# Designing a minibinder against MgrA

The target, HTH-type transcriptional regulator MgrA: MTNSFDVSDYQRYAQAARLVARTHIKLVEALDAELAAFDISTAQYAVMAALVAGRAHTAAQICHELSYDSGAMTRMLDRLAHKDLLLRKRSLDDRRTVLVELTAHGQALYPAMLARTNLVLRQFFTRYEGDELETLAALLQKTAIS

The starting binder, 80 residues long: NEDFDDVVDLLRRYYAKAKRWYRETEDPELKRGYRRLIRRIREVLEKAERVGPGDPLFIDGLDFFLMDASRELQRLRAQD

This is the structural model for those sequences.
Amino acid sequence: MTNSFDVSDYQRYAQAARLVARTHIKLVEALDAELAAFDISTAQYAVMAALVAGRAHTAAQICHELSYDSGAMTRMLDRLAHKDLLLRKRSLDDRRTVLVELTAHGQALYPAMLARTNLVLRQFFTRYEGDELETLAALLQKTAIS
Amino acid sequence: NEDFDDVVDLLRRYYAKAKRWYRETEDPELKRGYRRLIRRIREVLEKAERVGPGDPLFIDGLDFFLMDASRELQRLRAQD
Repeated sequence: MTNSFDVSDYQRYAQAARLVARTHIKLVEALDAELAAFDISTAQYAVMAALVAGRAHTAAQICHELSYDSGAMTRMLDRLAHKDLLLRKRSLDDRRTVLVELTAHGQALYPAMLARTNLVLRQFFTRYEGDELETLAALLQKTAIS
Repeated sequence: NEDFDDVVDLLRRYYAKAKRWYRETEDPELKRGYRRLIRRIREVLEKAERVGPGDPLFIDGLDFFLMDASRELQRLRAQD
């Protein structure tokens, strides 16, 4: 076998990369449009969702979860705190640890935010039939988790 | 050229959003960030108009720029 490389493989890989990127871009655009009613972005909503789901409890965990640099995360948390959606406090066990919690106001608003975002997710994903969505998720997991 | 039209359409929407959020934000640092992004998108849209859909390498470059512009717009908005 003298040549196993195929230029069409580049075209296939580039198409997959474009489709993943454009799907993400369109999904975020749709989510932002619905979340505008609450004066928050998709990224700000993702902070709240991570807290509600128990996936994060500290600023460092949220930063890691969302893959933002620490400066951007600090500003994002400042904005959410200014909107009275979350609060920060230092851990009693480790003063370097910043705990993050939703306020009562954030907790009261979150169900409406979730309902709006669920409508977007439904519009995007009910077009898949049978086990297509589960298959897509499994395929994406191969690259999203290293 | 559905790919070209789709990318240009997304870039135009991002351009409009960046201009709107530039006007709305009171934070000087965010305002500078939006302004830089507006300039970058405008330059790319002007080049896209001149070059058109016939060059696959240019279309690939638009996709990379779209990804970068989307990430930067999301990053600015997240801090706004």

The site is mostly helical. On the target, basic Arg18, Arg22 and Lys26 lie beside hydrophobic Ile25 and Val28, followed by acidic Glu29 and Asp32. A further patch includes Gln44, Ala72, Arg75, Met76 and Arg79. The binder meets these mainly with helices 1 and 3.

Every structure and binding effect here is computed, and none is measured. Edits always refer to the binder, and each design is built from and compared with the working design, the best so far.

## Helix 3 and its surroundings

For the binder carrying Asp63 to Trp and Arg77 to Tyr, predicted association is on par with the working design, which stays unchanged. In helix 3, Trp63 trades salt bridges with target Arg18 and Arg22 for packing against them, while Tyr77 settles on target Asp32 and Ser41, where arginine made little contact. Helix 1 loses some contacts, so gains and losses may cancel.

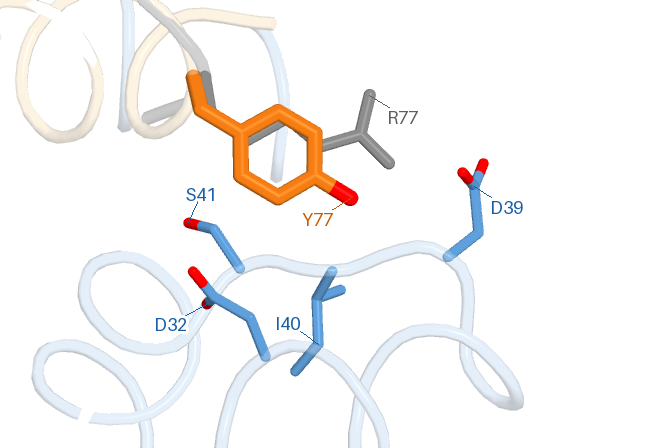
Arg77 to Tyr near target Asp32, Asp39 and Ser41, with the old side chain gray, the new one orange and target residues blue. Each close-up shows one of several predicted models, with close polar atoms joined by dashes; the text follows the consensus of the predictions, so the two can differ.

My guess from the prediction is that Arg13 to Tyr, Asp27 to Glu and Gln79 to Asp greatly weaken binding. No reliable bound arrangement emerges. The edits remove binder Arg13's salt bridge to target Glu29, lengthen a loop acid paired with target Arg75 and Arg79, and put a charge where Gln79 packed on target Ala72 and Arg75. Any could be responsible.

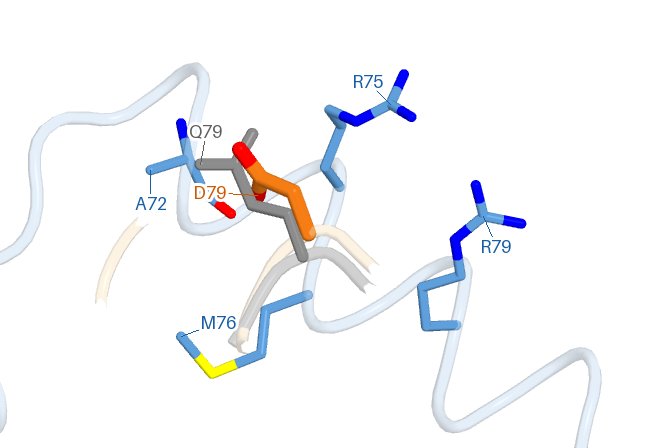
Gln79 to Asp, overlaid on the earlier design's pose, near target Ala72, Arg75, Met76 and Arg79.

The variant with Tyr14 to Lys and Ser70 to His probably binds more strongly, by prediction, and becomes the working design. In helix 1, Lys14 exchanges packing on target Ile25 for a salt bridge with target Glu29. His70 keeps serine's contact with Ile25, reaches target Val28 and hydrogen-bonds to target His24, plausibly because its ring offers both surface and polar atoms. Binder Gln74 also gains a hydrogen bond to target Asp32. The edits' separate contributions are unknown.

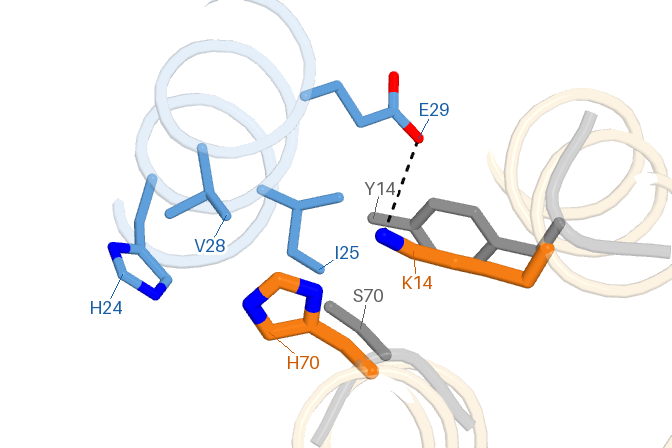
Ser70 to His and Tyr14 to Lys beside target His24, Ile25, Val28 and Glu29.

With Arg75 to Leu and Ala78 to Leu, modelled association is disfavored relative to the working design. Leu75 relieves a like-charge approach to target Arg75 but gives up packing on target Tyr68 and Ala72. Leu78 adds target Ala43 and Tyr68 to its Met76 contact, yet loses the backbone hydrogen bond to target Gln44. Binder Gln74 also leaves target Val28, suggesting that the extra bulk shifts helix 3.

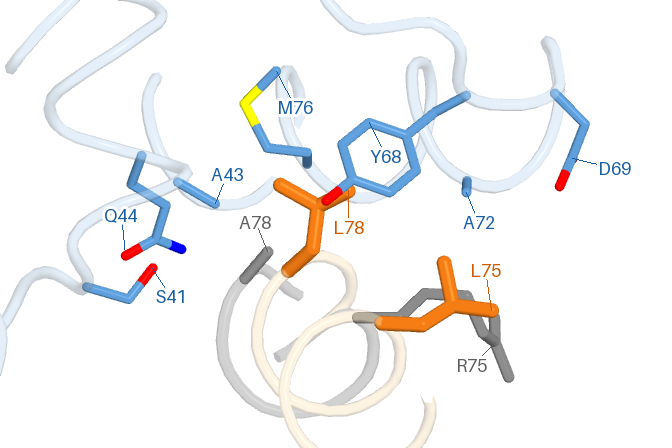
Ala78 to Leu and Arg75 to Leu among target Ala43, Gln44, Tyr68, Ala72 and Met76.

I expect Asp63 to Ala with His70 to Asn to weaken binding sharply, and the model cannot place this binder with confidence. Alanine offers target Arg18 and Arg22 neither aspartate's charge nor tryptophan's broad surface. Asparagine can hydrogen-bond but lacks the ring that covered target Ile25 and Val28. Either loss could matter.

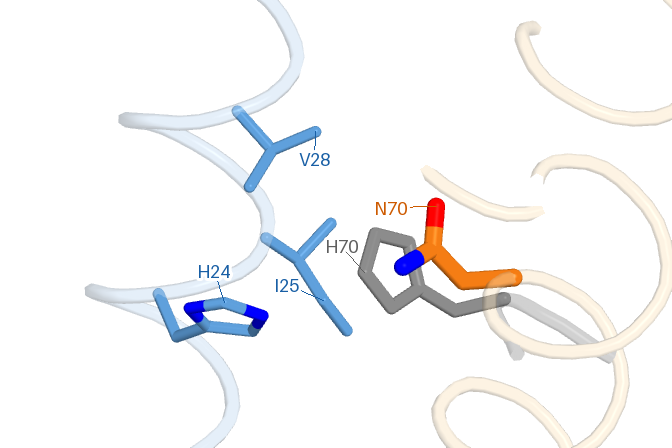
His70 to Asn next to target His24, Ile25 and Val28.

## The middle of the interface

The variant with Arg13 to His, Lys14 to Pro and Asp80 to Gly is predicted to bind far less strongly, with no dependable pose. Binder Arg13 and Lys14 had formed salt bridges with target Glu29, whereas terminal Asp80 only grazed the target. Losing those positive charges is a likely cost, and proline may also disrupt helix 1.

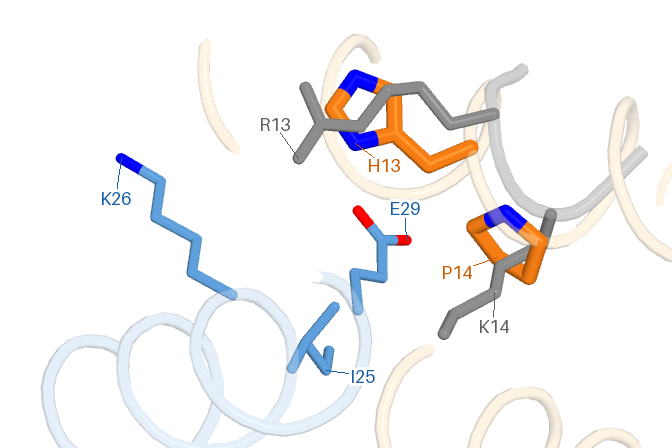
Arg13 to His and Lys14 to Pro near target Ile25, Lys26 and Glu29.

For the binder carrying Leu57 to Tyr, Leu66 to Trp and Gln74 to Tyr, computed association is heavily disfavored, and its placement is uncertain. Leu57 was peripheral, but Leu66 rested on target Ile25, and Gln74 packed on target Val28 while hydrogen-bonding to target Asp32. Large rings may not fit this closely packed face of helix 3.

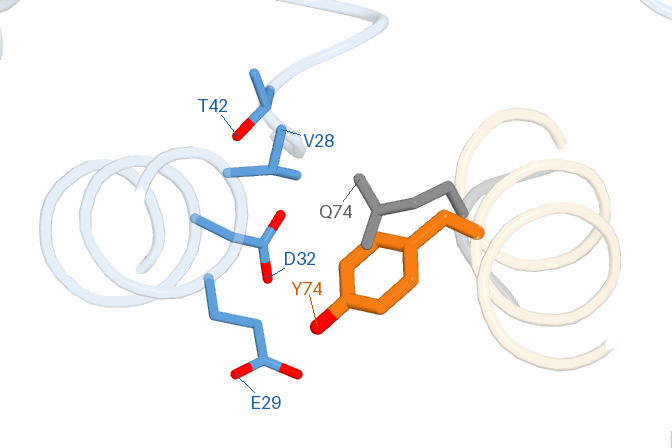
Gln74 to Tyr near target Val28, Glu29, Asp32 and Thr42.

## Facing the target's basic patch

My reading of the prediction is that Asp3 to Thr, Asp6 to Asn and Met67 to Ile weaken binding greatly. No convincing complex forms. At the start of helix 1, Asp3 had paired with target Arg18, and Asp6 with target Arg22 and Lys26. Neutral replacements cannot form salt bridges, though changing Met67, which packed on target Ala21, may contribute.

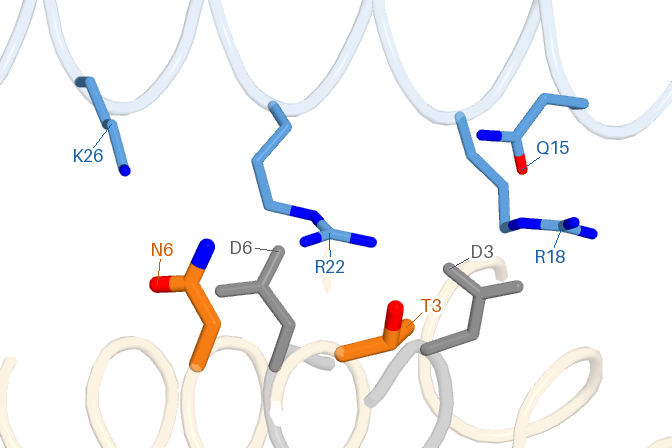
Asp3 to Thr and Asp6 to Asn facing target Arg18, Arg22 and Lys26.

The variant with Asp3 to Tyr and Asp6 to Tyr is expected to bind much less strongly, again without a trustworthy pose. Only the acids change here, which points to this pair mattering. Aromatic rings can lie against arginine and lysine, but apparently do not replace the charge pairing at these positions.

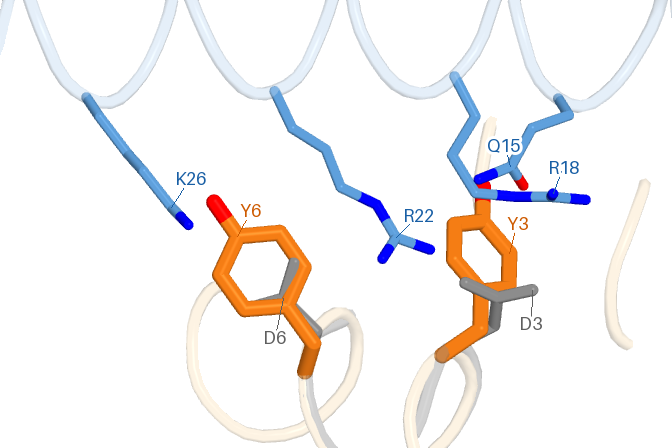
Asp3 to Tyr and Asp6 to Tyr, overlaid on the earlier design's pose, near target Arg18, Arg22 and Lys26.

With Leu10 to Glu and Ile59 to Met, predicted association falls far below the working design's, leaving the pose unresolved. Ile59 only brushed target Arg18, while Leu10 packed on target Arg22 and Lys26. An acid looks attractive there, but those side chains have long hydrocarbon stems, which leucine may cover better.

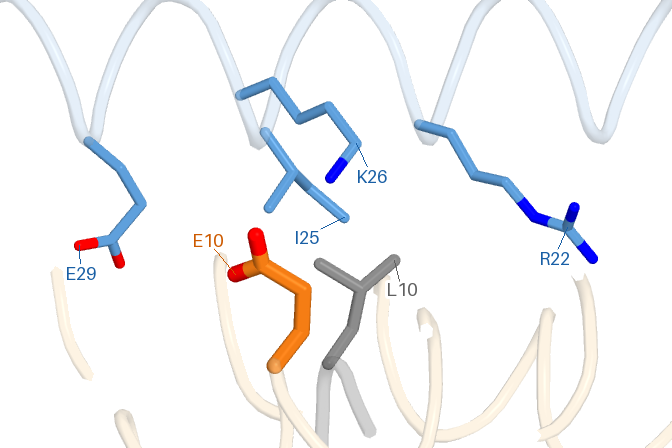
Leu10 to Glu among target Arg22, Ile25, Lys26 and Glu29.

I expect Asp3 to Asn, Asp6 to Thr and Leu66 to Ile to weaken binding severely, and the modelled binder finds no settled position. Once more, the acids facing target Arg18, Arg22 and Lys26 become neutral. Isoleucine's branching near the backbone could also disturb the fit of binder position 66 on target Ile25.

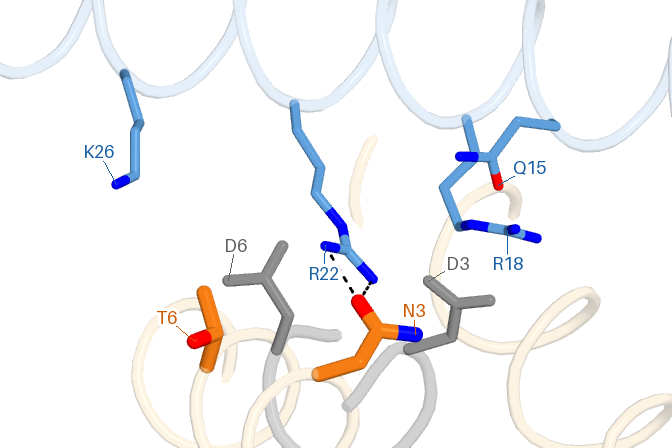
Asp3 to Asn and Asp6 to Thr beside target Arg18, Arg22 and Lys26.

## The two ends of the interface

The variant with Gln74 to His and Ala78 to Ser probably binds less strongly, according to the model. His74 loses the hydrogen bond to target Asp32 and hardly reaches target Val28. Ser78 keeps the backbone bond to target Gln44 but no longer packs on target Met76, perhaps being too polar. A new salt bridge from binder Arg77 to target Asp39 apparently does not compensate.

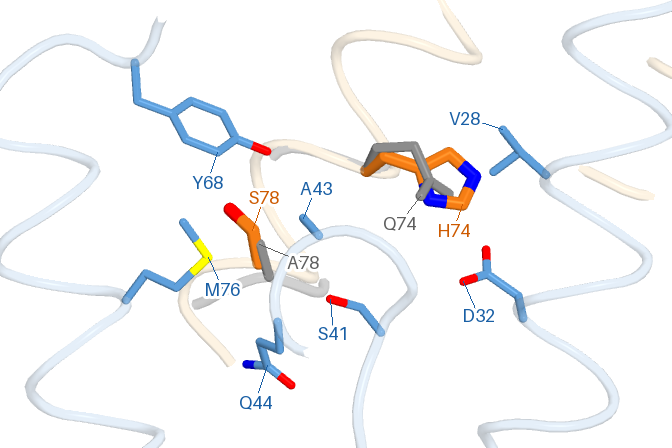
Ala78 to Ser and Gln74 to His with target Val28, Asp32, Gln44 and Met76.

For the binder carrying Asp6 to Glu and Arg20 to Glu, predicted association is favored, and this becomes the working design. Glu6 retains the packing on target Arg22 and the salt bridges to Arg22 and Lys26. Binder position 20 has no lasting target contact before or after. The contacts do not explain the gain, though longer reach or a more negative binder might help.

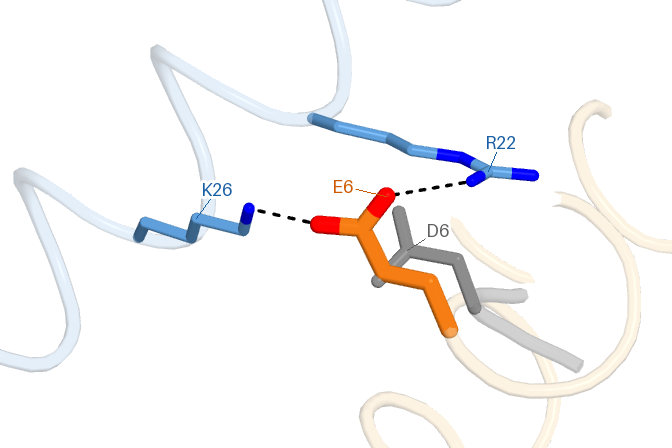
Asp6 to Glu beside target Arg22 and Lys26.

My guess from the model is that Trp21 to Arg, Met67 to Leu and Gln79 to Tyr strengthen binding, and all are carried forward. Tyr79 gives up a hydrogen bond to target Arg75 but extends its packing from target Ala72 and Arg75 to Met76, a plausible benefit of a broad ring. Arg21 makes no steady contact, and Leu67 leaves target Ala21 and only skims target Ile25. Binder Glu29 also pairs with target Arg75, and binder Arg77 gains a backbone hydrogen bond to target Ser41, so the credit cannot be assigned.

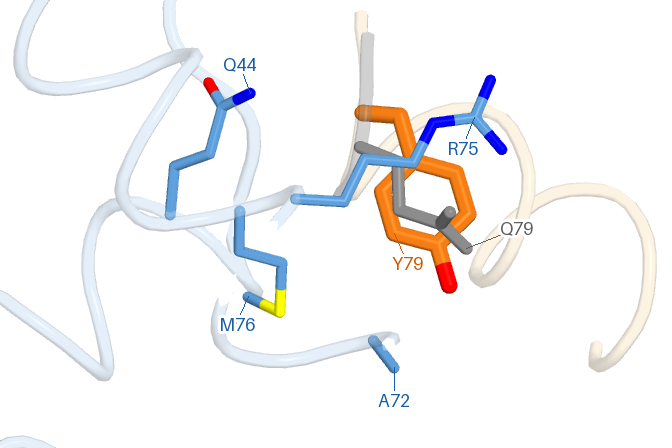
Gln79 to Tyr near target Gln44, Ala72, Arg75 and Met76.

The variant with Leu10 to Phe, Leu67 to Glu and Tyr79 to Phe is predicted to bind far less strongly, and yields no credible pose. Phe10 enlarges the side chain lying on target Arg22 and Lys26, Glu67 brings charge near hydrophobic target Ile25, and Phe79 removes a hydroxyl. This does not show that the hydroxyl itself is needed.

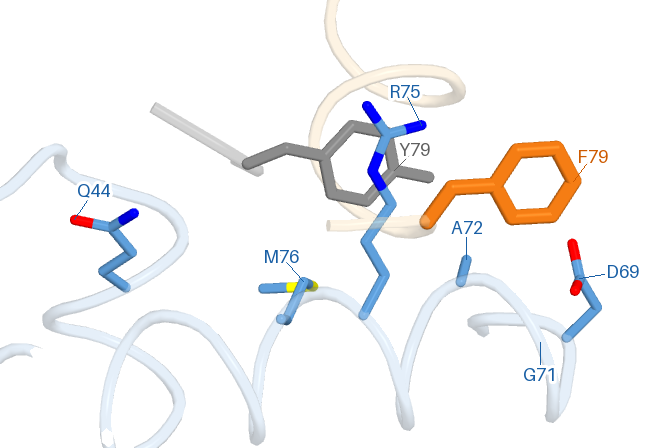
Tyr79 to Phe, overlaid on the earlier design's pose, near target Ala72, Arg75 and Met76.

## Helix 1 and the binder's tail

With Arg13 to Glu and Asp80 to Gln, computed association is strongly disfavored relative to the working design. Glu13 replaces packing and a salt bridge on target Glu29 with a close approach of like charges. Gln80 keeps the backbone hydrogen bonds to target Arg79 and Lys83, so the charge reversal is the likelier cause. However, binder Arg77 also loses its bond to target Ser41, and binder Tyr79 leaves target Met76.

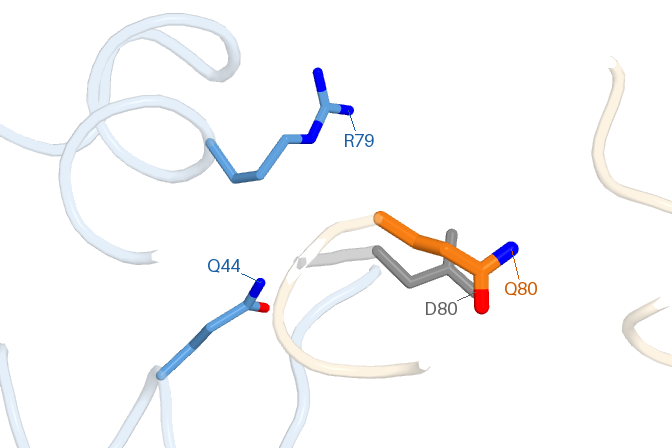
Asp80 to Gln near target Gln44 and Arg79.

I expect Val7 to Glu, Lys14 to Trp and Asp27 to Trp to weaken binding greatly. In the working design, all of these positions touch the target only lightly. Now Glu7 forms salt bridges with target Arg18 and Arg22, Trp14 packs on target Ile25 and hydrogen-bonds to target Glu29, and Trp27 rests on target Arg79. Meanwhile binder Asp3 loses target Arg22, and binder Leu10 loses target Lys26. The newcomers may displace better interactions, but the contacts hardly explain so large a drop.

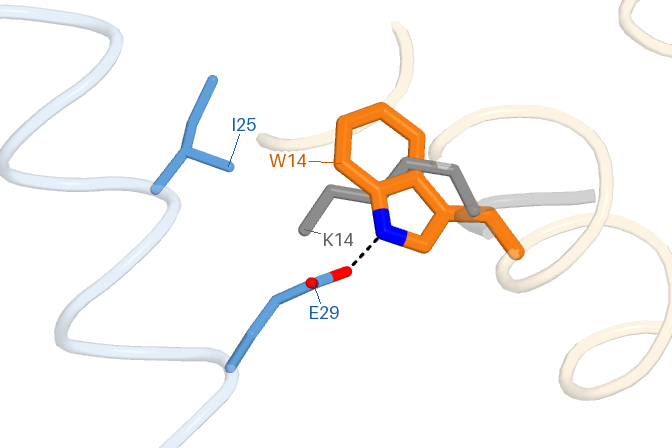
Lys14 to Trp beside target Ile25 and Glu29.

The variant with Glu6 to Asp and Ala78 to Leu probably binds less strongly, by prediction. Asp6 keeps the salt bridges but loses packing on target Lys26. Leu78 again reaches target Ala43 and Tyr68, this time keeping the bond to target Gln44, while binder Tyr79 loses target Met76. As before, leucine's gains accompany a neighbor's loss, which suggests crowding.

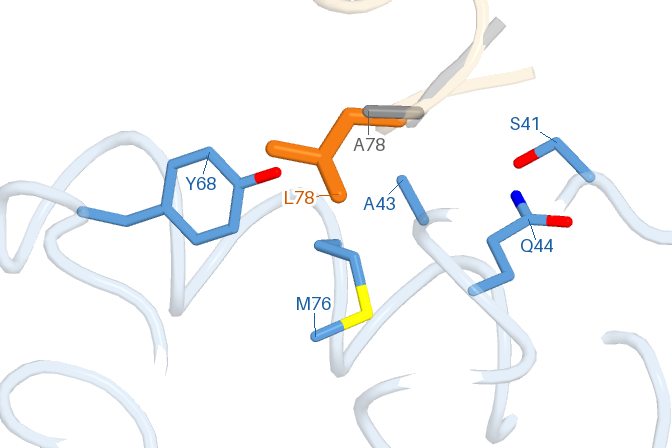
Ala78 to Leu among target Ala43, Gln44, Tyr68 and Met76.

## What MgrA wants from a binder

The best design overall carries Asp6 to Glu, Tyr14 to Lys, Arg20 to Glu, Trp21 to Arg, Met67 to Leu, Ser70 to His and Gln79 to Tyr. It is predicted to bind far better than the start, with a confidently modelled interface.

Its sequence: NEDFDEVVDLLRRKYAKAKERYRETEDPELKRGYRRLIRRIREVLEKAERVGPGDPLFIDGLDFFLLDAHRELQRLRAYD

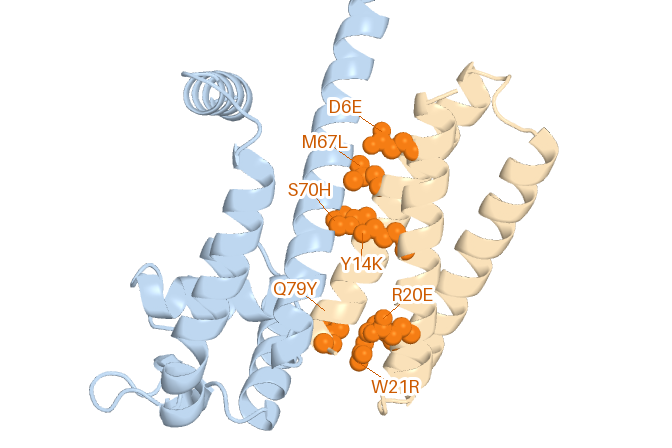
The whole final complex, with the target pale blue, the binder pale orange and side chains that differ from the start as orange spheres.

The predictions favor acids facing target Arg18, Arg22 and Lys26, supplied by binder Asp3, Glu6, Asp60 and Asp63, although a design with Trp63 holds level. Binder Leu10 packs on Arg22 and Lys26, and positively charged binder Arg13 answers target Glu29.

Along helix 3, they favor a moderate-sized hydrophobic residue, Leu66, on target Ile25. Binder His70 and Gln74 combine packing on target Val28 with hydrogen bonds to target His24 and Asp32, respectively. Toward the tail, small, nonpolar Ala78 and broad Tyr79 share target Met76. Backbone hydrogen bonds link binder positions 77, 78 and 80 to target Ser41, Gln44, Arg79 and Lys83, while binder Glu29 pairs with target Arg75.

Because edits came in groups, the cautions are inferences. The predictions argue against neutralizing binder positions 3 and 6 together, removing the positive charge at 13, putting proline in helix 1, and replacing Leu10, Leu66, Gln74 or Ala78 with the residues tried here. They also warn against adding contacts at the expense of those already in place.